Biochemist: The target is an acylphosphatase from Actinomycetes, possibly just one domain of it, and the binder is a minibinder.

Target sequence: MGRGATQGPGQGDRPGPRTSAAARVRGRVQGVGFRWWFRSELERRGLTGTATNLADGSVEVTLAGAADAVADLLAALHGPDAPGRVDAVDPLPPPPSER

Starting binder sequence: QYYEKLYDRLVDKVEEFADQGKSPDDAEVDKFVKEIAKENNIDYKSLSTIIRILLRFYRKIRKKTKDEKEIRKKMKQLLKILFLIL

Predicted structure:
Amino acid sequence: MGRGATQGPGQGDRPGPRTSAAARVRGRVQGVGFRWWFRSELERRGLTGTATNLADGSVEVTLAGAADAVADLLAALHGPDAPGRVDAVDPLPPPPSER
Amino acid sequence: QYYEKLYDRLVDKVEEFADQGKSPDDAEVDKFVKEIAKENNIDYKSLSTIIRILLRFYRKIRKKTKDEKEIRKKMKQLLKILFLIL
């Protein structure tokens, strides 16, 4: 979006500071729709990222984009809308740049 | 842990503001944010964002549970993460 050119959908109108984050999400979070929910939230919020089931039953998430949107989705992981039961969200170092 | 008193203050005020029906745009909330940011040498925009997120979180979670100890625990966990990324 040349949306810096004054028009377009809401995804492009959050130019503020950018950040990335990663976390291990522990709890009853596999097989409950959590990864689909997380990917849907990424798209809805204009973020990029991943959600990966780990062998210990947790889900590793990564997310990047506008800092306030990253913070909002991290908050949603602790909240009641996340599928299953989230017992802990443990921060991890963010992944290296994709290239 | 070093900021445990600060986190307790932030959680207490977020609960108070939410109970009073105040939004993040309320002048009293903004005054509190400015005061705390100055007292603790915290970036104002970062703290304003953190408070907005905590107010939204608190309003949402208290509709789903009445376990105040668990709610406060979750808010403090969230604060630790938010101060790391903002």

Structural biologist: All the structures and binding effects we discuss are computed, not measured.

Biochemist: Is L78M harmful or helpful?

Structural biologist: Very harmful, the predictions say. Leu78, in the binder's fourth helix, rests against the target's Ala75. Methionine is also hydrophobic, but longer and unbranched, and the mutant has no reliable placement on the target. Leucine's shape may matter as much as its greasiness. The starting design remains the parent sequence.

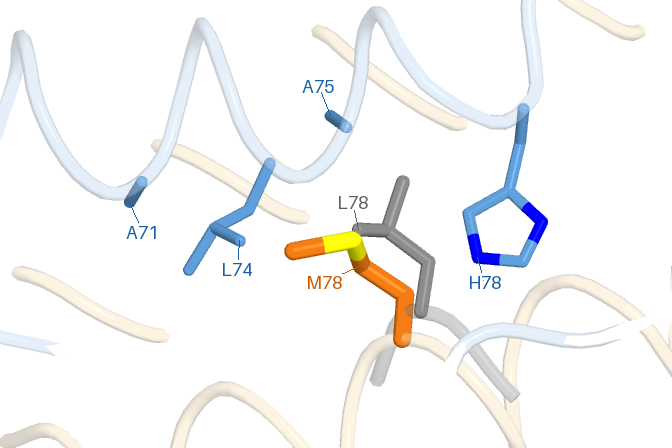
The L78M site near target Ala71, Leu74, Ala75 and His78, with the old side chain gray, the new one orange and target residues blue. In every panel, a dashed line is a polar contact in that particular model; the description keeps to bonds found in a majority of the models.

Biochemist: True or false: I81D would cost the binder some of its binding.

Structural biologist: True, binding is predicted to drop. Ile81, also in helix 4, lies against the target's Val89 and Pro91. With aspartate, the docking becomes uncertain, plausibly because a short, charged side chain covers that nonpolar patch poorly. Isoleucine stays.

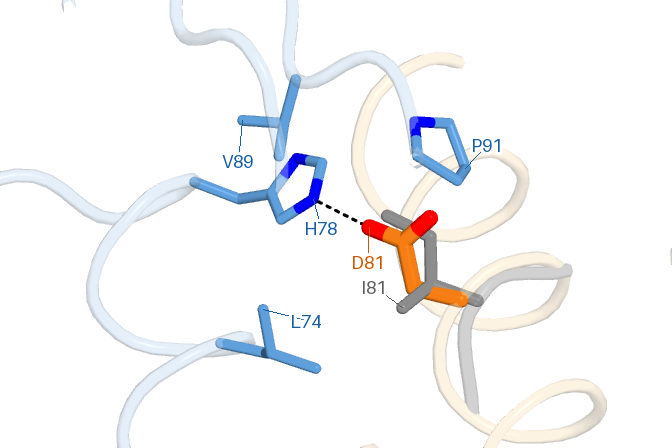
I81D beside target Leu74, His78, Val89 and Pro91.

Biochemist: Is the K74A mutant an improvement or a regression over the parent sequence?

Structural biologist: A predicted regression, so it is dropped. The binder's Lys74, in helix 4, only grazes the target's His78 and Val86, yet trimming it to alanine leaves no dependable model of the complex. Such light contact doesn't readily explain the loss.

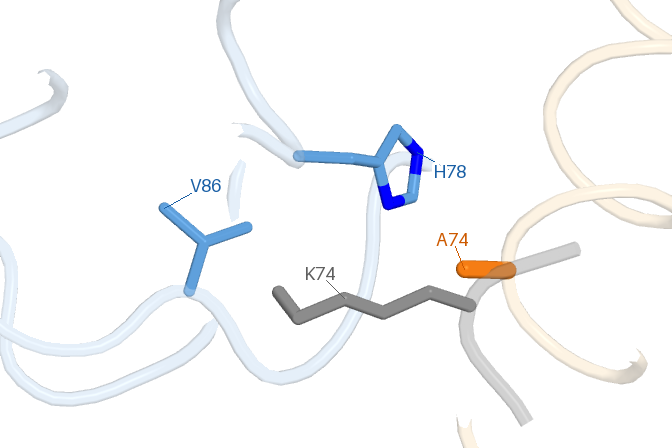
K74A with target His78 and Val86.

Biochemist: What's K60I likely to do to binding?

Structural biologist: Likely diminish it greatly. Lys60, in the binder's third helix, leans on Pro80 in a target loop and forms a salt bridge with the neighboring Asp81. Isoleucine cannot pair with that acid, which may be why the mutant finds no convincing position. Lysine is kept.

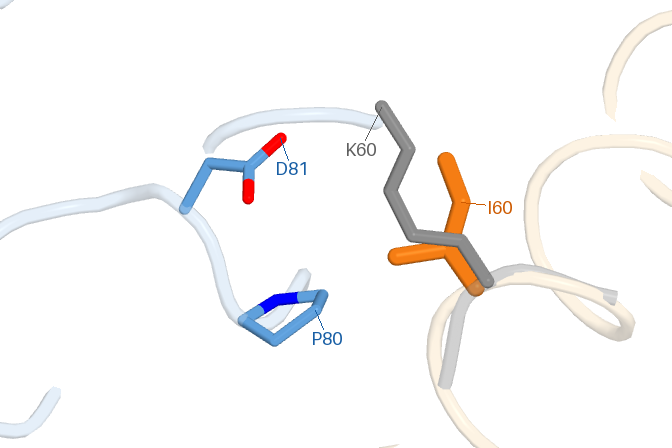
K60I, laid onto the earlier design's pose, near target Pro80 and Asp81.

Biochemist: Does K74M harm or help?

Structural biologist: It is predicted to harm. Methionine keeps much of lysine's reach toward the target's His78 and Val86, but the binding arrangement is again unresolved. Since both alanine and methionine fall short, I infer that the charged amino group contributes something. The parent sequence keeps Lys74.

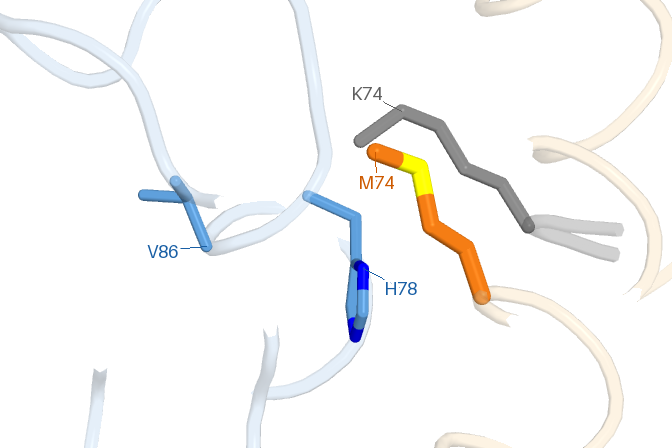
K74M with target His78 and Val86.

Biochemist: True or false: Q77L would give up some binding.

Structural biologist: True, and the predicted loss is large. The binder's Gln77, in helix 4, just brushes the target's His78. Leucine removes its ability to hydrogen-bond, and no trustworthy pose emerges. This spot may prefer a polar group, though the old contact is too faint to establish that. The change is discarded.

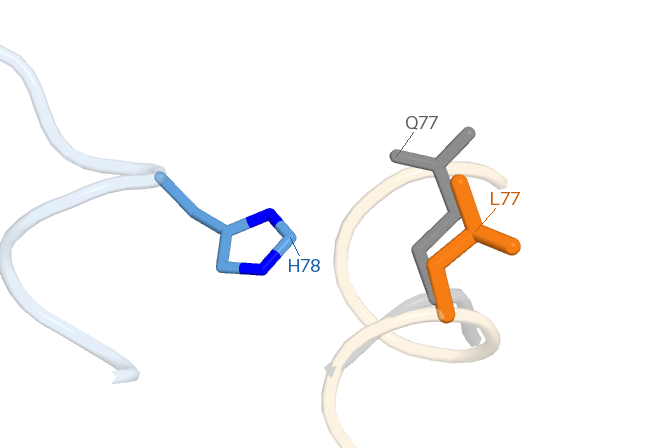
Q77L next to target His78.

Biochemist: For binding, is I81R a step forward or back?

Structural biologist: A step back, as modelled. Arginine replaces the isoleucine that covers the target's Val89 and Pro91, and the mutant cannot be placed with confidence. Both charges now fare badly here, suggesting that the patch wants a hydrophobic partner. Ile81 remains.

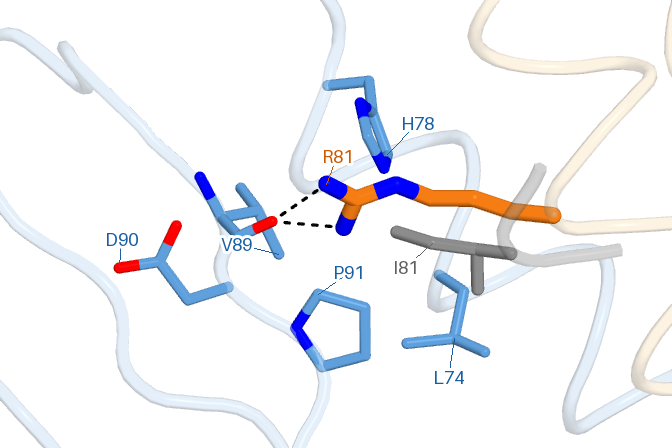
I81R among target Leu74, His78, Val89, Asp90 and Pro91.

Biochemist: What should I expect from I53F?

Structural biologist: Much weaker predicted binding. Ile53, in the binder's helix 3, sits against Ala71 on a target helix. Phenylalanine leaves the complex poorly defined, perhaps because its ring needs more room than there is between the helices. The parent sequence is unchanged.

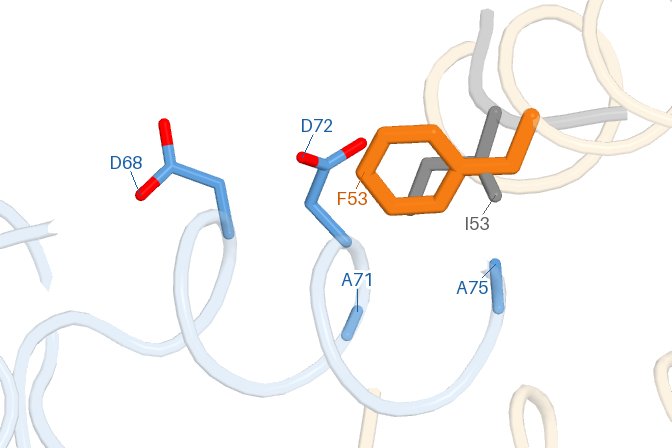
I53F facing target Asp68, Ala71, Asp72 and Ala75.

Biochemist: Is I85V harmful or helpful?

Structural biologist: Helpful, going by the predictions. Ile85, late in the binder's helix 4, touches the target's Ala71 and Leu74. With valine the binder shifts, keeping Leu74, leaving Ala71 and making a hydrogen bond from its own backbone to Thr19 in a target strand. The smaller side chain may let the main chain come closer. This mutant becomes the parent sequence.

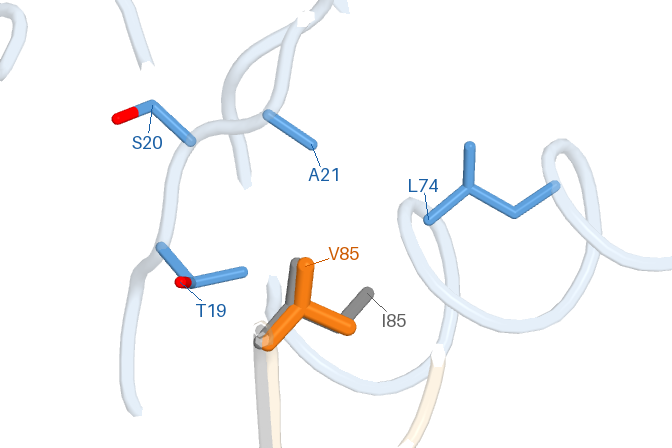
I85V, with the old binder laid onto the new pose, near target Thr19, Ser20, Ala21 and Leu74.

Biochemist: True or false: R56K would cost some binding.

Structural biologist: False; predicted binding is about the same. Arg56, in the binder's helix 3, forms a salt bridge with the target's Asp72, whereas lysine makes no persistent contact. That bridge therefore seems dispensable, at least while the position stays positive. With nothing gained, arginine is retained.

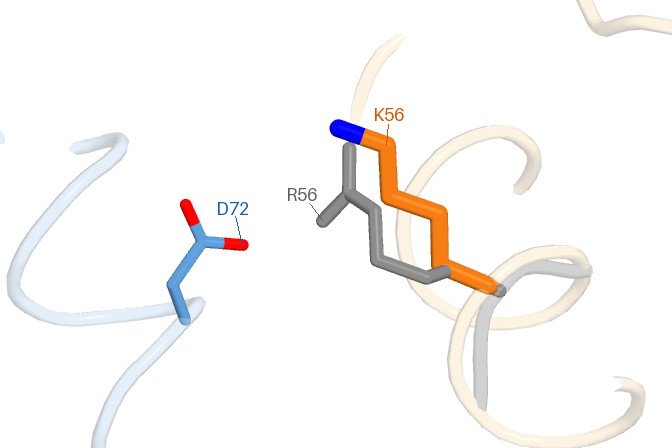
R56K opposite target Asp72.

Biochemist: Is K60S an improvement or a regression?

Structural biologist: A regression in the predictions. Serine still touches the target's Pro80, but the salt bridge to Asp81 disappears. The binder also moves, and its Leu78 loses contact with the target's His78. Together with the isoleucine mutant, this suggests that the charge pair helps hold the binder in place. Lys60 stays.

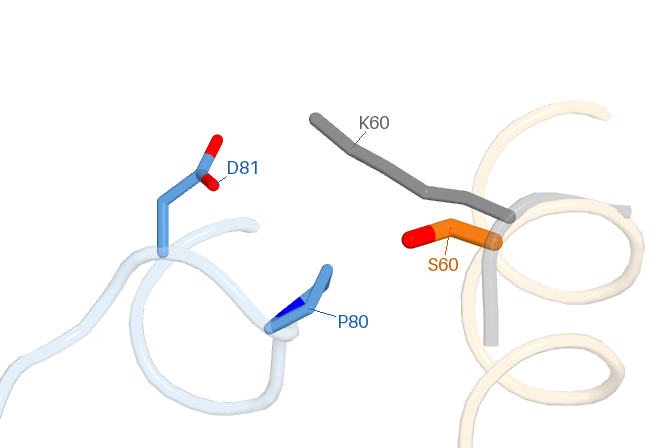
K60S beside target Pro80 and Asp81.

Biochemist: What's L82K likely to do?

Structural biologist: Likely weaken binding severely. Leu82, in the binder's helix 4, nestles against the target's Ala71. Lysine would bring a charge into that nonpolar contact, a plausible reason why the mutant has no well-defined pose. It is not carried forward.

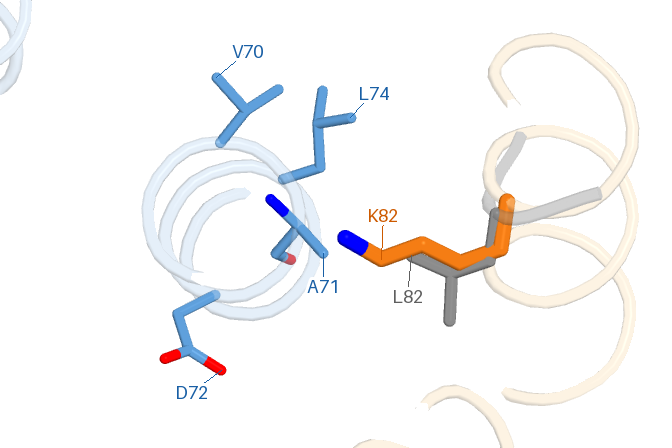
L82K, laid onto the earlier design's pose, near target Val70, Ala71, Asp72 and Leu74.

Biochemist: Would I81P hurt or help?

Structural biologist: Hurt, by prediction. In the parent sequence, Ile81 now spans the target's Leu74, Val89 and Pro91, while proline only skims Pro91. The binder shifts, its Val85 picking up the target's Ala71 and its Leu84 losing Pro91. Proline probably covers too little of the patch and, lacking a backbone NH, may also disturb helix 4. Isoleucine is kept.

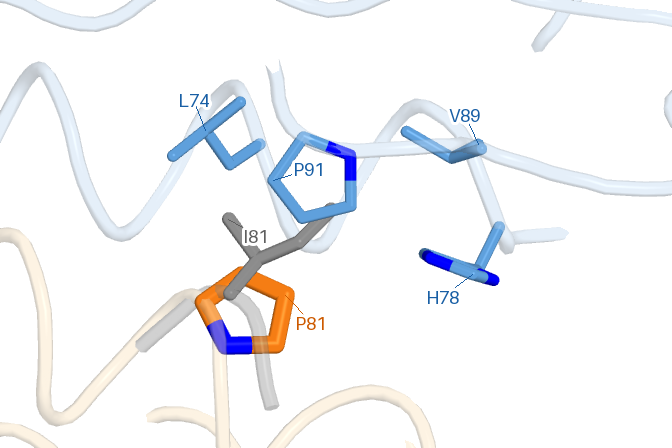
I81P with target Leu74, His78, Val89 and Pro91.

Biochemist: True or false: T49L would cost the binder some of its hold.

Structural biologist: False; it is predicted to gain binding. Thr49, in the binder's helix 3, hardly reaches the target's Asp68, but leucine settles against it. The binder's Val85 also gains contact with the target's Ala21. Even an acidic residue has carbon atoms to lean on, and leucine's extra reach may exploit them. T49L joins I85V in the parent sequence.

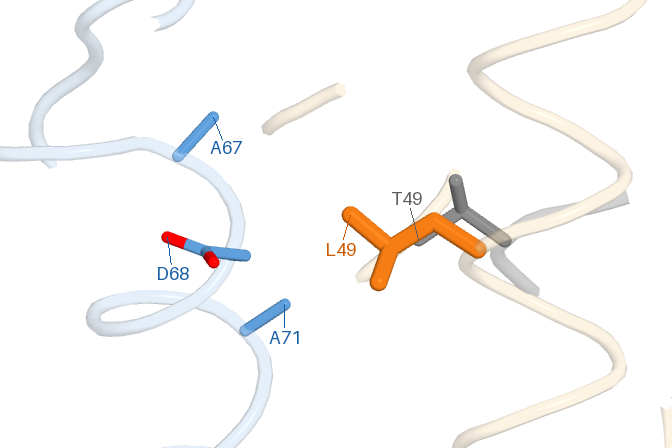
T49L near target Ala67, Asp68 and Ala71.

Biochemist: Is L82Q an advance or a setback?

Structural biologist: A major predicted setback. Glutamine puts a polar amide where leucine meets the target's Ala71, and the binder's placement becomes unreliable. Since a neutral polar residue suffers as lysine does, the problem is probably the loss of hydrophobic packing more than charge alone. Leu82 remains.

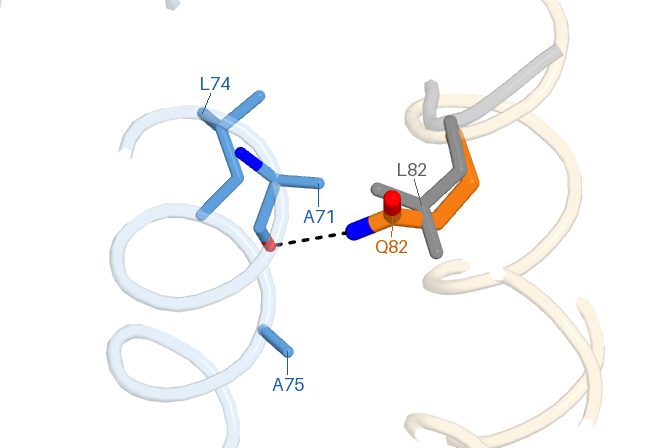
L82Q facing target Ala71, Leu74 and Ala75.

Biochemist: What's I53T likely to do to binding?

Structural biologist: Likely enhance it. Threonine keeps isoleucine's contact with the target's Ala71, while its surroundings adjust. The binder's Leu49 gains the target's Ala67, and its Phe57 gains Ala75, although its Leu86 loses Ala71. The binder's Lys74 moves a hydrogen bond from the backbone of target Val86 to that of His78. Given the phenylalanine result, I infer that less bulk here lets the helices fit together better. The parent sequence takes on this change.

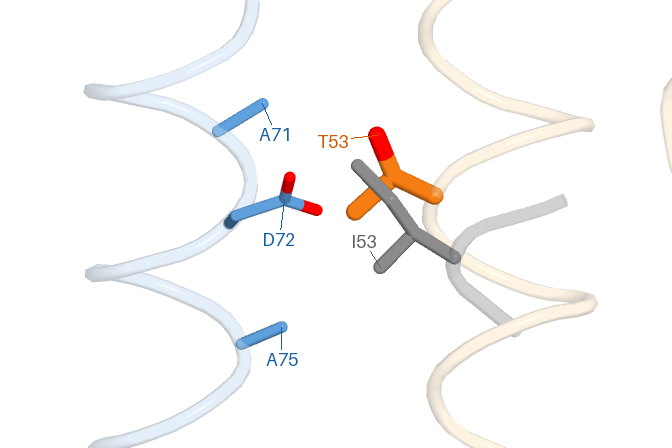
I53T facing target Ala71, Asp72 and Ala75.

Biochemist: Is F57Q harmful or helpful?

Structural biologist: Very harmful, in the models. Phe57, in the binder's helix 3, covers the target's Ala75 and His78. Glutamine still touches Ala75 and hydrogen-bonds to its backbone, but gives up His78. The binder's Lys74 and Gln77 now lie against that histidine, its Leu78 loses it, and Lys74's hydrogen bond returns to target Val86. The salt bridge from binder Lys60 to target Asp81 also breaks. The ring seems to organize this region in a way the new hydrogen bond cannot, so phenylalanine stays.

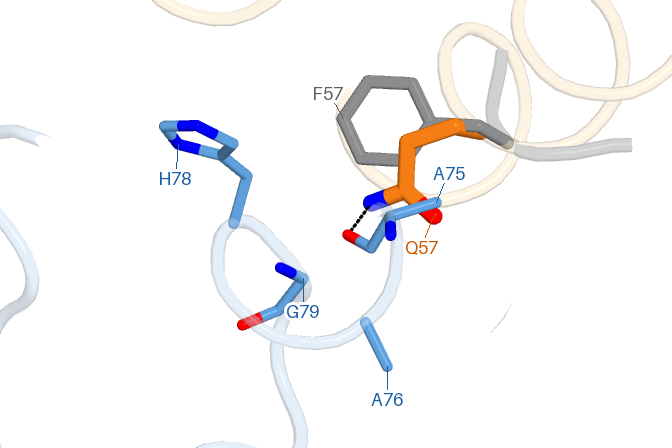
F57Q near target Ala75, Ala76, His78 and Gly79.

Biochemist: True or false: Q77S would cost some binding.

Structural biologist: False; predicted binding improves. The binder's Gln77 makes only glancing contact with the target's His78 and Asp87. Serine hydrogen-bonds to His78 and to the backbone of the target's Val89. A short hydroxyl side chain apparently fits where glutamine engages little and leucine cannot hydrogen-bond. This change is carried forward.

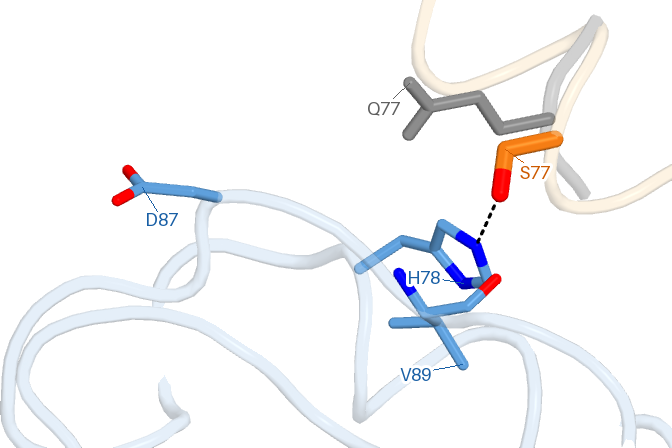
Q77S with target His78, Asp87 and Val89.

Biochemist: Which design comes out best overall?

Structural biologist: The one carrying T49L+I53T+Q77S+I85V. It is predicted to bind far better than the starting design, with a confidently modelled interface.

Final binder sequence: QYYEKLYDRLVDKVEEFADQGKSPDDAEVDKFVKEIAKENNIDYKSLSLIIRTLLRFYRKIRKKTKDEKEIRKKMKSLLKILFLVL

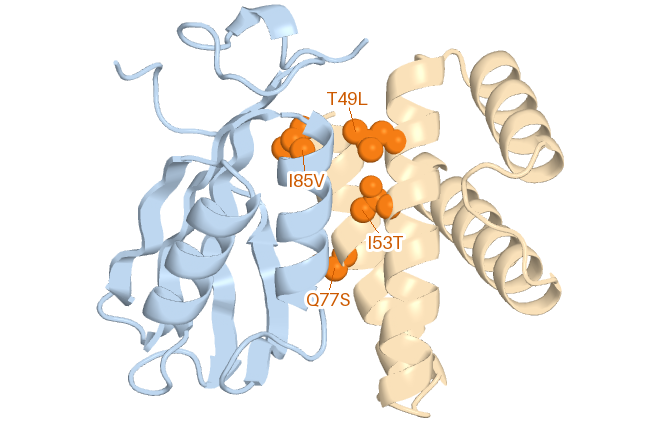
The whole final complex, with the target pale blue, the binder pale orange and the side chains that differ from the start as orange spheres.

Biochemist: So what does this target want from a binder?

Structural biologist: The predictions favor a closely fitted, mostly hydrophobic face on helices 3 and 4. The binder's Phe57 and Leu78 cover the target's Ala75 and His78, its Leu82 meets Ala71 and Leu74, and its Ile81 spans Leu74, Val89 and Pro91. Size is favored selectively: a longer leucine at binder position 49 reaches the target's Ala67 and Asp68, while a smaller threonine at 53 suits Ala71, and valine at 85 goes with a backbone hydrogen bond to Thr19.

Around that face, they favor well-placed polar groups on the binder: Lys60 paired with the target's Asp81, Lys74 bonded to the backbone of His78, and Ser77 linking His78 with the backbone of Val89. The binder's Arg56 is more negotiable, since lysine is predicted to do about as well.

In the binder, the predictions argue against charge or proline at 81, polar or charged residues at 82, an aromatic ring at 53, leucine at 77 and giving up the lysine at 60 or 74. They also disfavor trading the ring at 57 for glutamine, and even the mild swap of leucine for methionine at 78.